Designing an antibody Fv against the ASC-1 transcription coactivator

How does an antibody hold on to a surface that water already suits? This site on the ASC-1 transcription coactivator is a patch of strands and loops rich in charged and polar side chains. Burying such groups costs them their water, and a binder has to offer something in return.

Here is the target: MTIHEIKLDRKWFDRVANGTKRVEIRRADRDYQIGDQLVMREYEITILADRYTEREVTVDVTHVLYNVPGLSADYVALSISNPRVDEPGESATTEGDSQ

And here is the starting Fv: VH: QVQLVQSGAEVKKPGASVKVSCKAFGYTFTKHNIHWVRQAPGQGLEWVGWIVPIAGITNYAQKFQGRVTMTRDTSISTAYMELSRLRSDDTAVYYCARRSTSSNALAIWGQGTMVTVSS VL: DIQMTQSPSSVSASVGDRVTIACRASESIFSNLNWYQQRPGKAPQLLIYAASTLQSGVPSRFSGSGSGTDFTLTINSLQPEDFATYYCQQSLQTPWTFGGGTKLEIK

Predicted complex (target, then binder):
Amino acid sequence: MTIHEIKLDRKWFDRVANGTKRVEIRRADRDYQIGDQLVMREYEITILADRYTEREVTVDVTHVLYNVPGLSADYVALSISNPRVDEPGESATTEGDSQ
Amino acid sequence: QVQLVQSGAEVKKPGASVKVSCKAFGYTFTKHNIHWVRQAPGQGLEWVGWIVPIAGITNYAQKFQGRVTMTRDTSISTAYMELSRLRSDDTAVYYCARRSTSSNALAIWGQGTMVTVSS
Amino acid sequence: DIQMTQSPSSVSASVGDRVTIACRASESIFSNLNWYQQRPGKAPQLLIYAASTLQSGVPSRFSGSGSGTDFTLTINSLQPEDFATYYCQQSLQTPWTFGGGTKLEIK
């Protein structure tokens, strides 16, 4: 079981985080497997460069579909579930705050 | 025991093609991607591309697009890399590799296949 | 493409020394950084994945640190078998790219 730390465009973050967006379409840049996790780091496009907003969402990969009709062959469709949102301020408060 | 075993060394003339094989042992061949990485003598490592064996989907570094073809035969658990229109700077050791079960990093490597291109 | 820059290109050190190798990515790769050791005439071997996690069977004298763009491989108490070339590599996105390598020579 592997954890994939990847980018998530800001325009999709809230929909992944609230469970509305349940499919991730990505270049097959990685060997995704059922049961892996995605740690998706929010980024936004700026005039100078992409910026990471410090928000992240973690999801479980429940299915991997290759050769999706209408998509380029180098793309994969990932079914995702169980979104868990971590805020940097929340996780970075005090050391030893194990809750 | 998981291992990848490659075909033997090749000597080719410029303009020819070479096809290197990589046979997988000790795991379900279709479950993991096979990467190809090359290393020219005295030089660093260069990623060539990968194949998804269950689907036959490939991803090539742009430098090799149009000259490299990666294929597989799932009935014999073997991946292939073919490089065409060879030139002297294609002289390198060609490795196949696979990820570990716990990371995306390349934990399992073939022994390498020396391809020498000389006139 | 994500460029990986390694430094130094070579280092000479004695058995027992502490050696540090740096790797810099041209854009943030989070912790998608792997370290490989390659002994002369052999295939590369994975040392560290996810920037800091030791691969099974790798001696604890090896450690990795960093995130974002700046990463470090450290070898504590250098041993004779550590004579090799070391490569960093990003696995955030294709094409996967390697650093130029650091040749470690042991006196």

All structures and outcomes here are computed, so statements about binding describe how good a modelled interface looks, with no experiment behind them. Numbering is sequential along each chain, and binder residues are marked VH or VL. Each step alters the best design so far, which we call the reference.

1. We begin with VH H32->Y and VH R99->D, and the pair is predicted to bind far worse. In the reference, VH H32 only grazes the target, while VH R99, in CDR-H3, forms a salt bridge with target D36 and hydrogen-bonds to target T2 and the D31 backbone. The variant has no reliable pose. An acid among acids is a plausible cause, though the tyrosine may contribute.

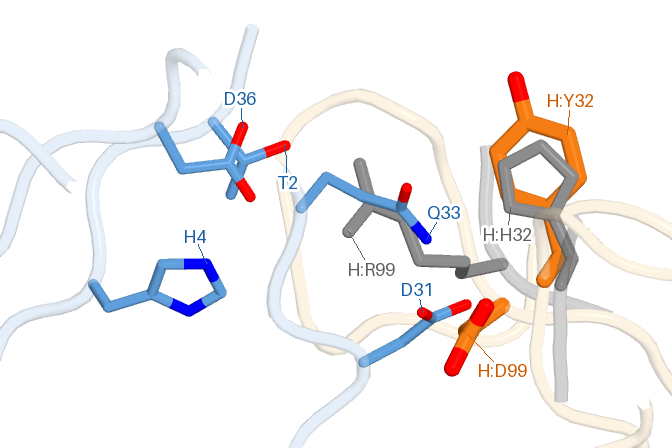
VH R99->D and VH H32->Y on the reference pose near target D31, Q33 and D36, with old side chains gray, new ones orange and target residues blue. The close-ups each come from a single predicted structure, whose polar contacts are dashed; the discussion ignores those that don't recur across predictions.

2. VH R99->E with VH T101->N is predicted to bind worse. VH T101 originally just brushes target M1 and T2, and again the variant cannot be placed with confidence. Glutamate reaches farther than aspartate but presumably faces the same repulsion, although we cannot separate the two changes.

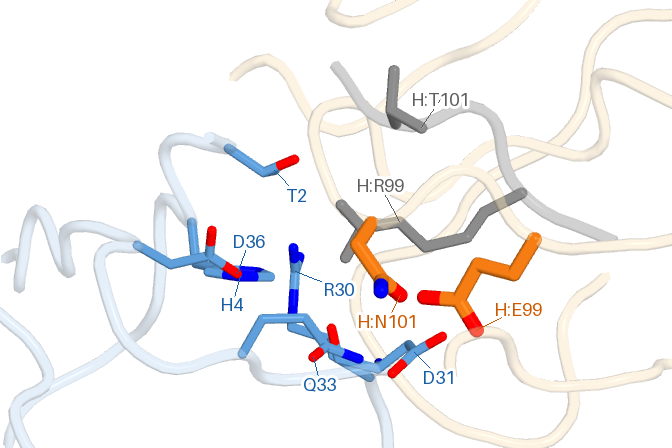
VH R99->E and VH T101->N on the reference pose, near target T2, D31 and D36.

3. With VH V52->G, in CDR-H2, the Fv is predicted to bind far more weakly. The valine rests against target Y66, and without it no dependable pose emerges. Glycine probably removes a hydrophobic support for that ring and may also loosen the loop.

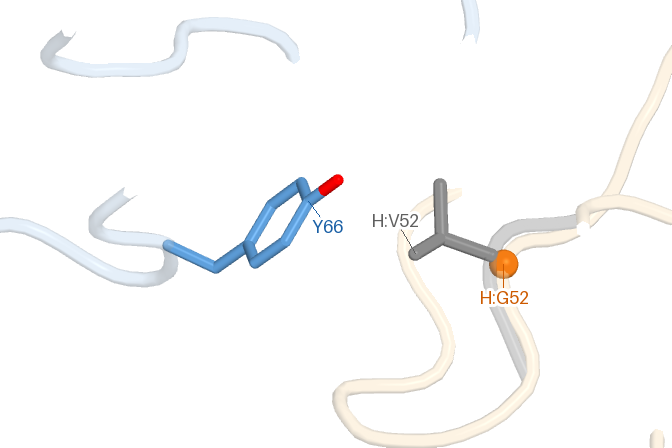
VH V52->G beside target Y66.

4. Next come VH A55->S and VH S103->Y, together predicted to bind far worse. In the reference, VH A55 lies against target Y66, and the VH S103 backbone hydrogen-bonds to target T2. The new pose is too uncertain to read. Polarity beside the ring or bulk in CDR-H3 could each be responsible.

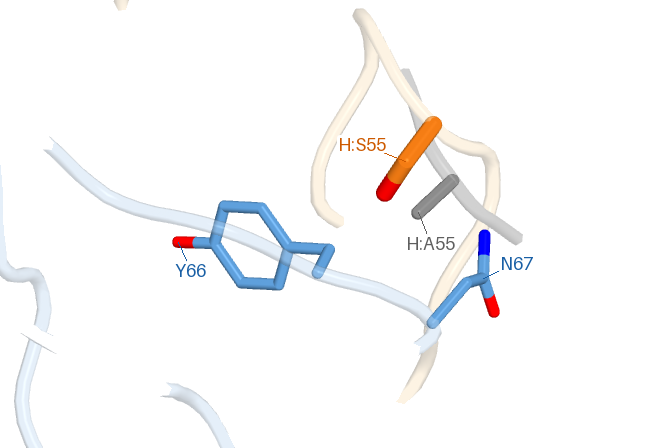
VH A55->S near target Y66 and N67.

5. VH I57->A is predicted to bind about as well as the reference, which stays. This CDR-H2 isoleucine touches target Y66, N67 and A73, while alanine reaches only Y66. Elsewhere, the side chains of VH N33 and VH H35 gain hydrogen bonds to target D31 as CDR-H1 backbone bonds disappear. A large hydrophobic group seems dispensable here.

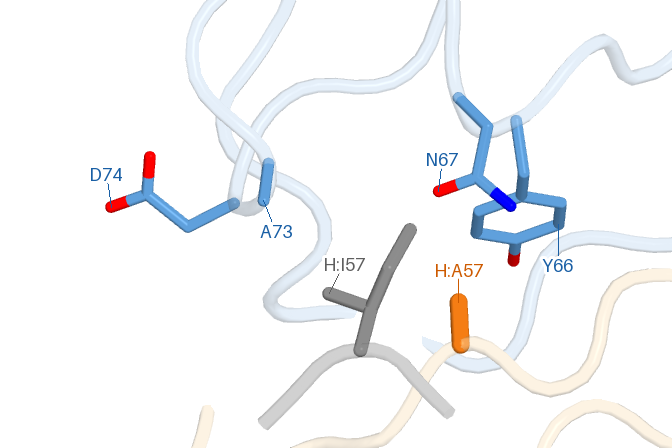
VH I57->A with target Y66, N67 and A73.

6. In CDR-L1, VL S31->F is predicted to bind worse. The backbone hydrogen bond to target E5 survives, and the ring adds packing against that glutamate. The contacts do not explain the loss, though covering a charge with a nonpolar ring may be costly.

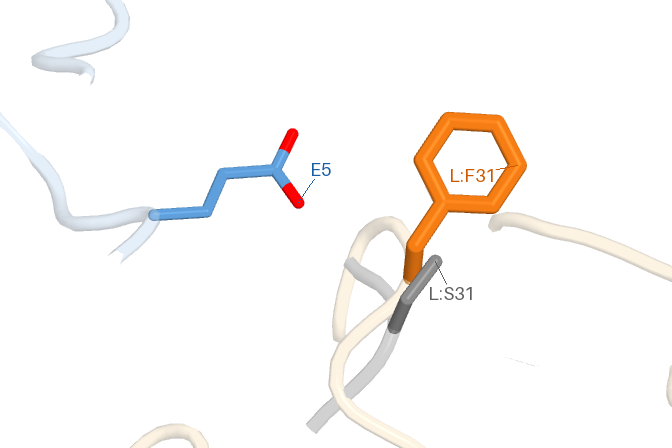
VL S31->F beside target E5.

7. Combine VH N104->T with VL Q93->H, and the design is predicted to bind better. VH 104 gives up its packing on target R30 and only skims T2 and H4, while VL 93, previously marginal, settles against target D29. VH N33 and VH H35 also gain side-chain hydrogen bonds to target D31, but that happens in step 5 without benefit. Neither change can claim the credit alone, and both enter the new reference.

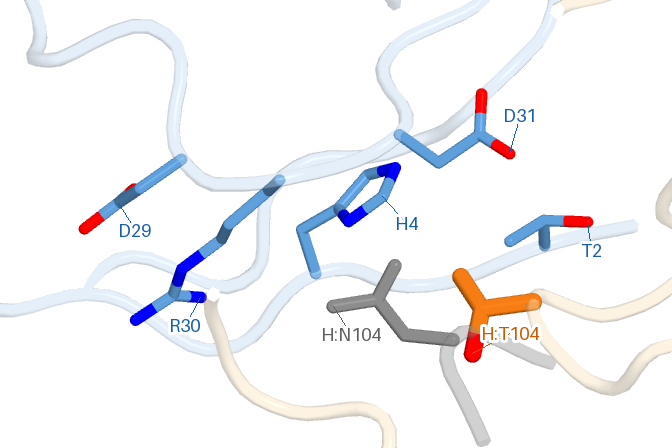
VH N104->T with target T2, H4 and R30.

8. VH S103->I is predicted to bind far more weakly. The serine hydrogen-bonds through its backbone to target T2, whereas the isoleucine variant finds no convincing pose. Taken with step 4, this suggests that bulk here keeps CDR-H3 from lying close to the target.

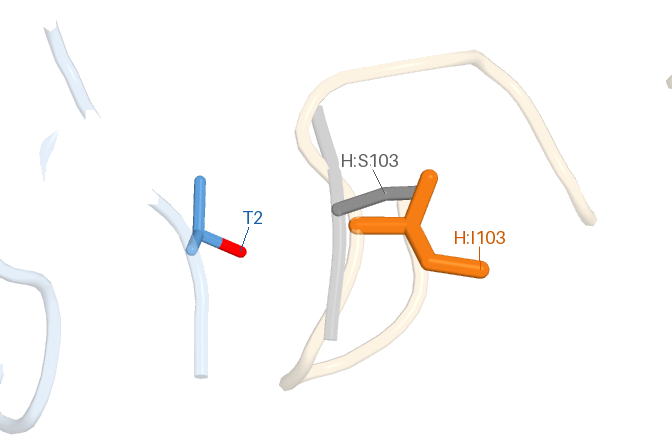
VH S103->I beside target T2.

9. Now VH I57->N, which is predicted to bind more tightly. Asparagine keeps the contact with target Y66 and turns simple packing on target N67 into a hydrogen bond. Since alanine makes little difference here, the gain probably comes from pairing one amide with another. We carry this change forward.

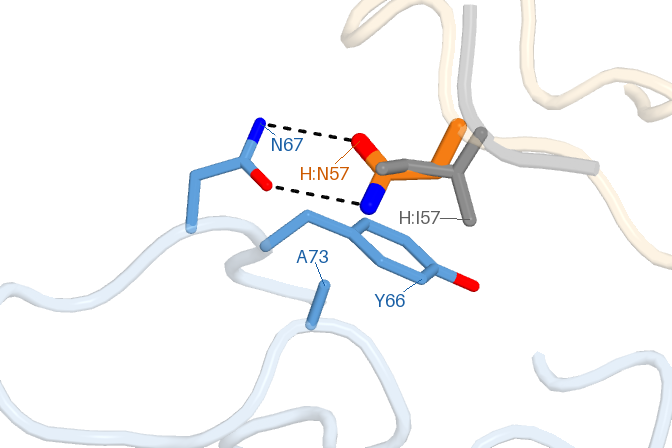
VH I57->N with target Y66, N67 and A73.

10. After VH N33->S, in CDR-H1, the Fv is predicted to bind worse. Both side chains hydrogen-bond to target D31, but only asparagine also packs against it. The shorter serine apparently supplies the chemistry without the fit.

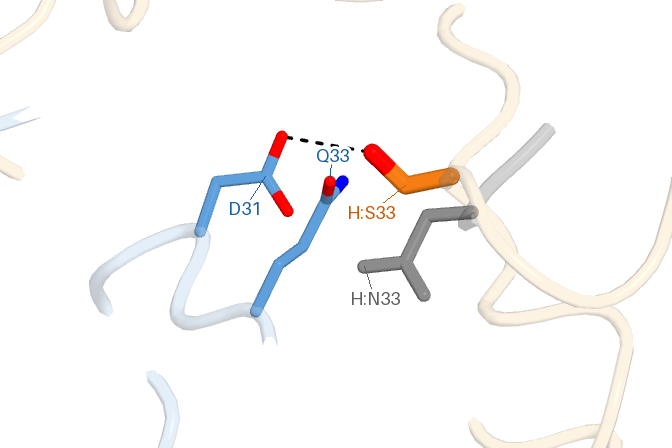
VH N33->S near target D31 and Q33.

11. VL T94->G leaves predicted binding about the same, so the reference keeps its threonine. Glycine loses the packing on target D29 but retains the main-chain hydrogen bond with it, and neighbouring VL H93 picks up target R30. At this CDR-L3 position, the backbone may matter more than the side chain.

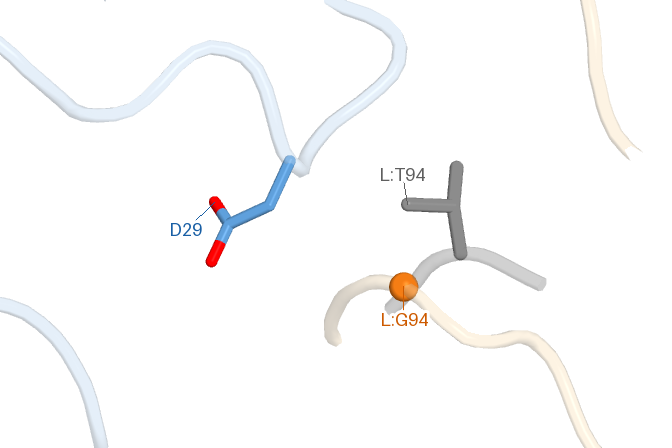
VL T94->G beside target D29.

12. The VH V52->Y variant is predicted to bind far worse. Tyrosine still touches target Y66 and reaches V64 as well, so the contacts alone do not account for this. With glycine also unfavourable, we can infer a space suited to something near the size of valine.

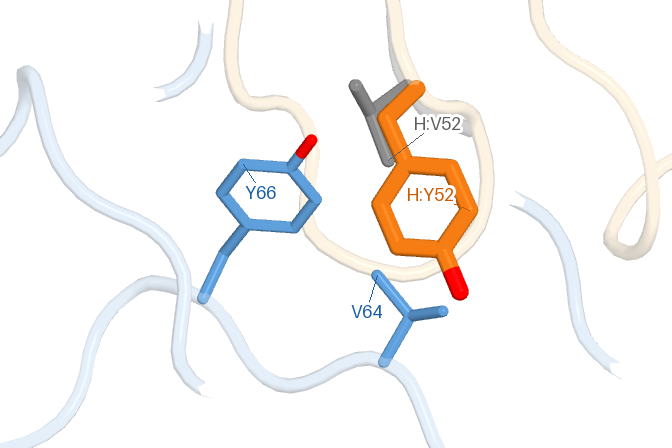
VH V52->Y with target V64 and Y66.

13. Together, VH H32->A and VH T104->S are predicted to bind far more weakly. In the current reference, the histidine hydrogen-bonds to target Q33 and packs against it, while alanine hardly reaches it. VH 104 stays peripheral either way, but VH T101 loses its backbone bond to target T2. Either the lost histidine or a subtly reshaped CDR-H3 could be at work.

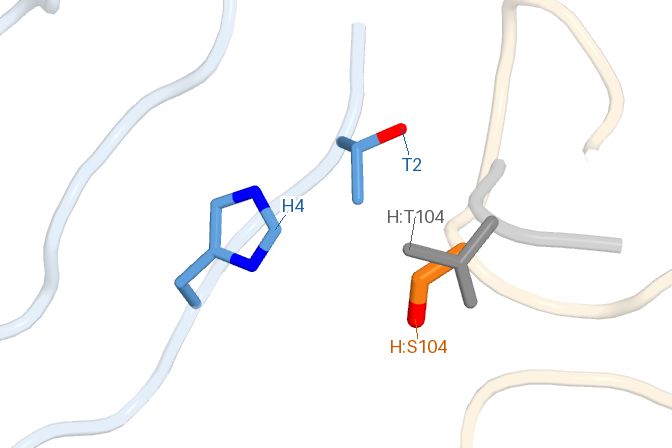
VH T104->S near target T2 and H4.

14. Pairing VH N57->I with VL T53->K gives a design predicted to bind worse. The hydrogen bond to target N67 reverts to packing, while VL 53, in CDR-L2, makes no lasting contact in either form. Step 9 points to the reversion as the likely cause, without clearing the lysine.

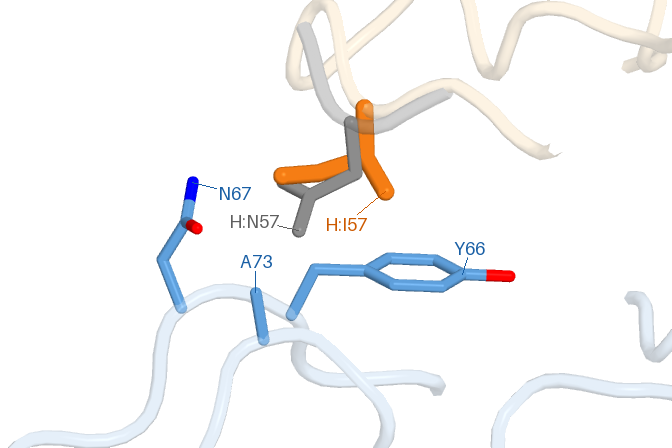
VH N57->I with target Y66, N67 and A73.

15. With VH T101->D, the Fv is predicted to bind better. The backbone bond to target T2 remains, and aspartate adds a hydrogen bond to target Q33. A carboxylate is a good acceptor for a glutamine amide, which plausibly explains the gain. This becomes the reference.

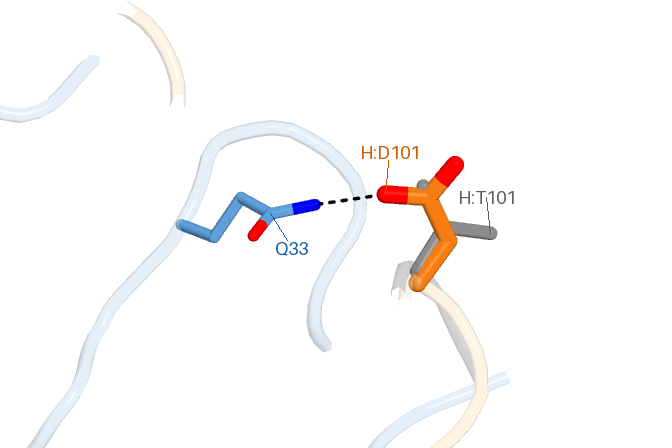
VH T101->D beside target Q33.

16. VH W50->Y, in CDR-H2, is predicted to bind more weakly. Tryptophan lies across target D29, R30 and D31, and tyrosine trades that packing for hydrogen bonds to the backbone of target A28 and R30. Broad coverage of this loop appears to be worth more than the new bonds.

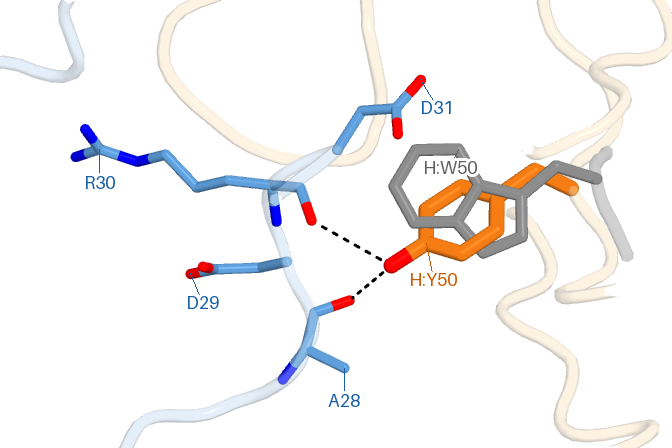
VH W50->Y with target A28, D29, R30 and D31.

17. VH R99->Q is predicted to bind far worse. Glutamine still touches target D31, but the salt bridge to D36 and the arginine's hydrogen bonds are gone. The pose shifts, and CDR-H1 loses its bonds to target D31 and Q33. Even a neutral replacement is costly, which suggests that arginine holds the surrounding network in place.

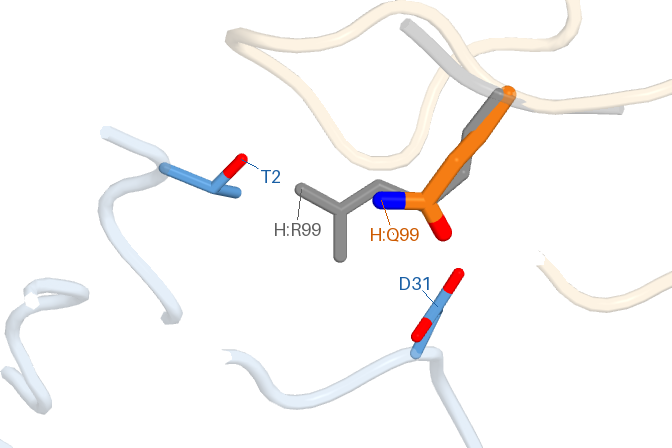
VH R99->Q near target T2 and D31, with the old binder laid onto the new pose.

The best design overall is the reference from step 15, carrying VH I57->N, VH T101->D, VH N104->T and VL Q93->H. It is predicted to bind far better than the start, with moderate confidence in the modelled interface.

Its sequence is: VH: QVQLVQSGAEVKKPGASVKVSCKAFGYTFTKHNIHWVRQAPGQGLEWVGWIVPIAGNTNYAQKFQGRVTMTRDTSISTAYMELSRLRSDDTAVYYCARRSDSSTALAIWGQGTMVTVSS VL: DIQMTQSPSSVSASVGDRVTIACRASESIFSNLNWYQQRPGKAPQLLIYAASTLQSGVPSRFSGSGSGTDFTLTINSLQPEDFATYYCQQSLHTPWTFGGGTKLEIK

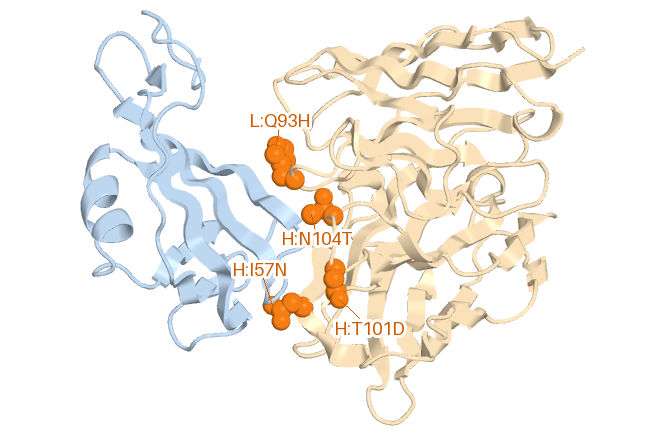
The final complex, with the target pale blue, the binder pale orange and side chains that differ from the start as orange spheres.

So what does this target want? The predictions favor arginine at VH 99, linking target T2, D31 and D36. Around it they favor polar partners of suitable reach: VH N33 for target D31, VH D101 and probably VH H32 for target Q33, and VH N57 for target N67. For packing, they favor a broad tryptophan at VH 50 over the target loop from D29 to D31, and a compact valine at VH 52 against target Y66. VL H93, on target D29, and VH T104 are supported only as a pair.

They argue against acids or glutamine at VH 99, bulk at VH 103, a much smaller or larger residue at VH 52, and phenylalanine at VL 31. In these models, an added hydrogen bond tends to help when the existing fit is kept, and extra contact alone is no guarantee.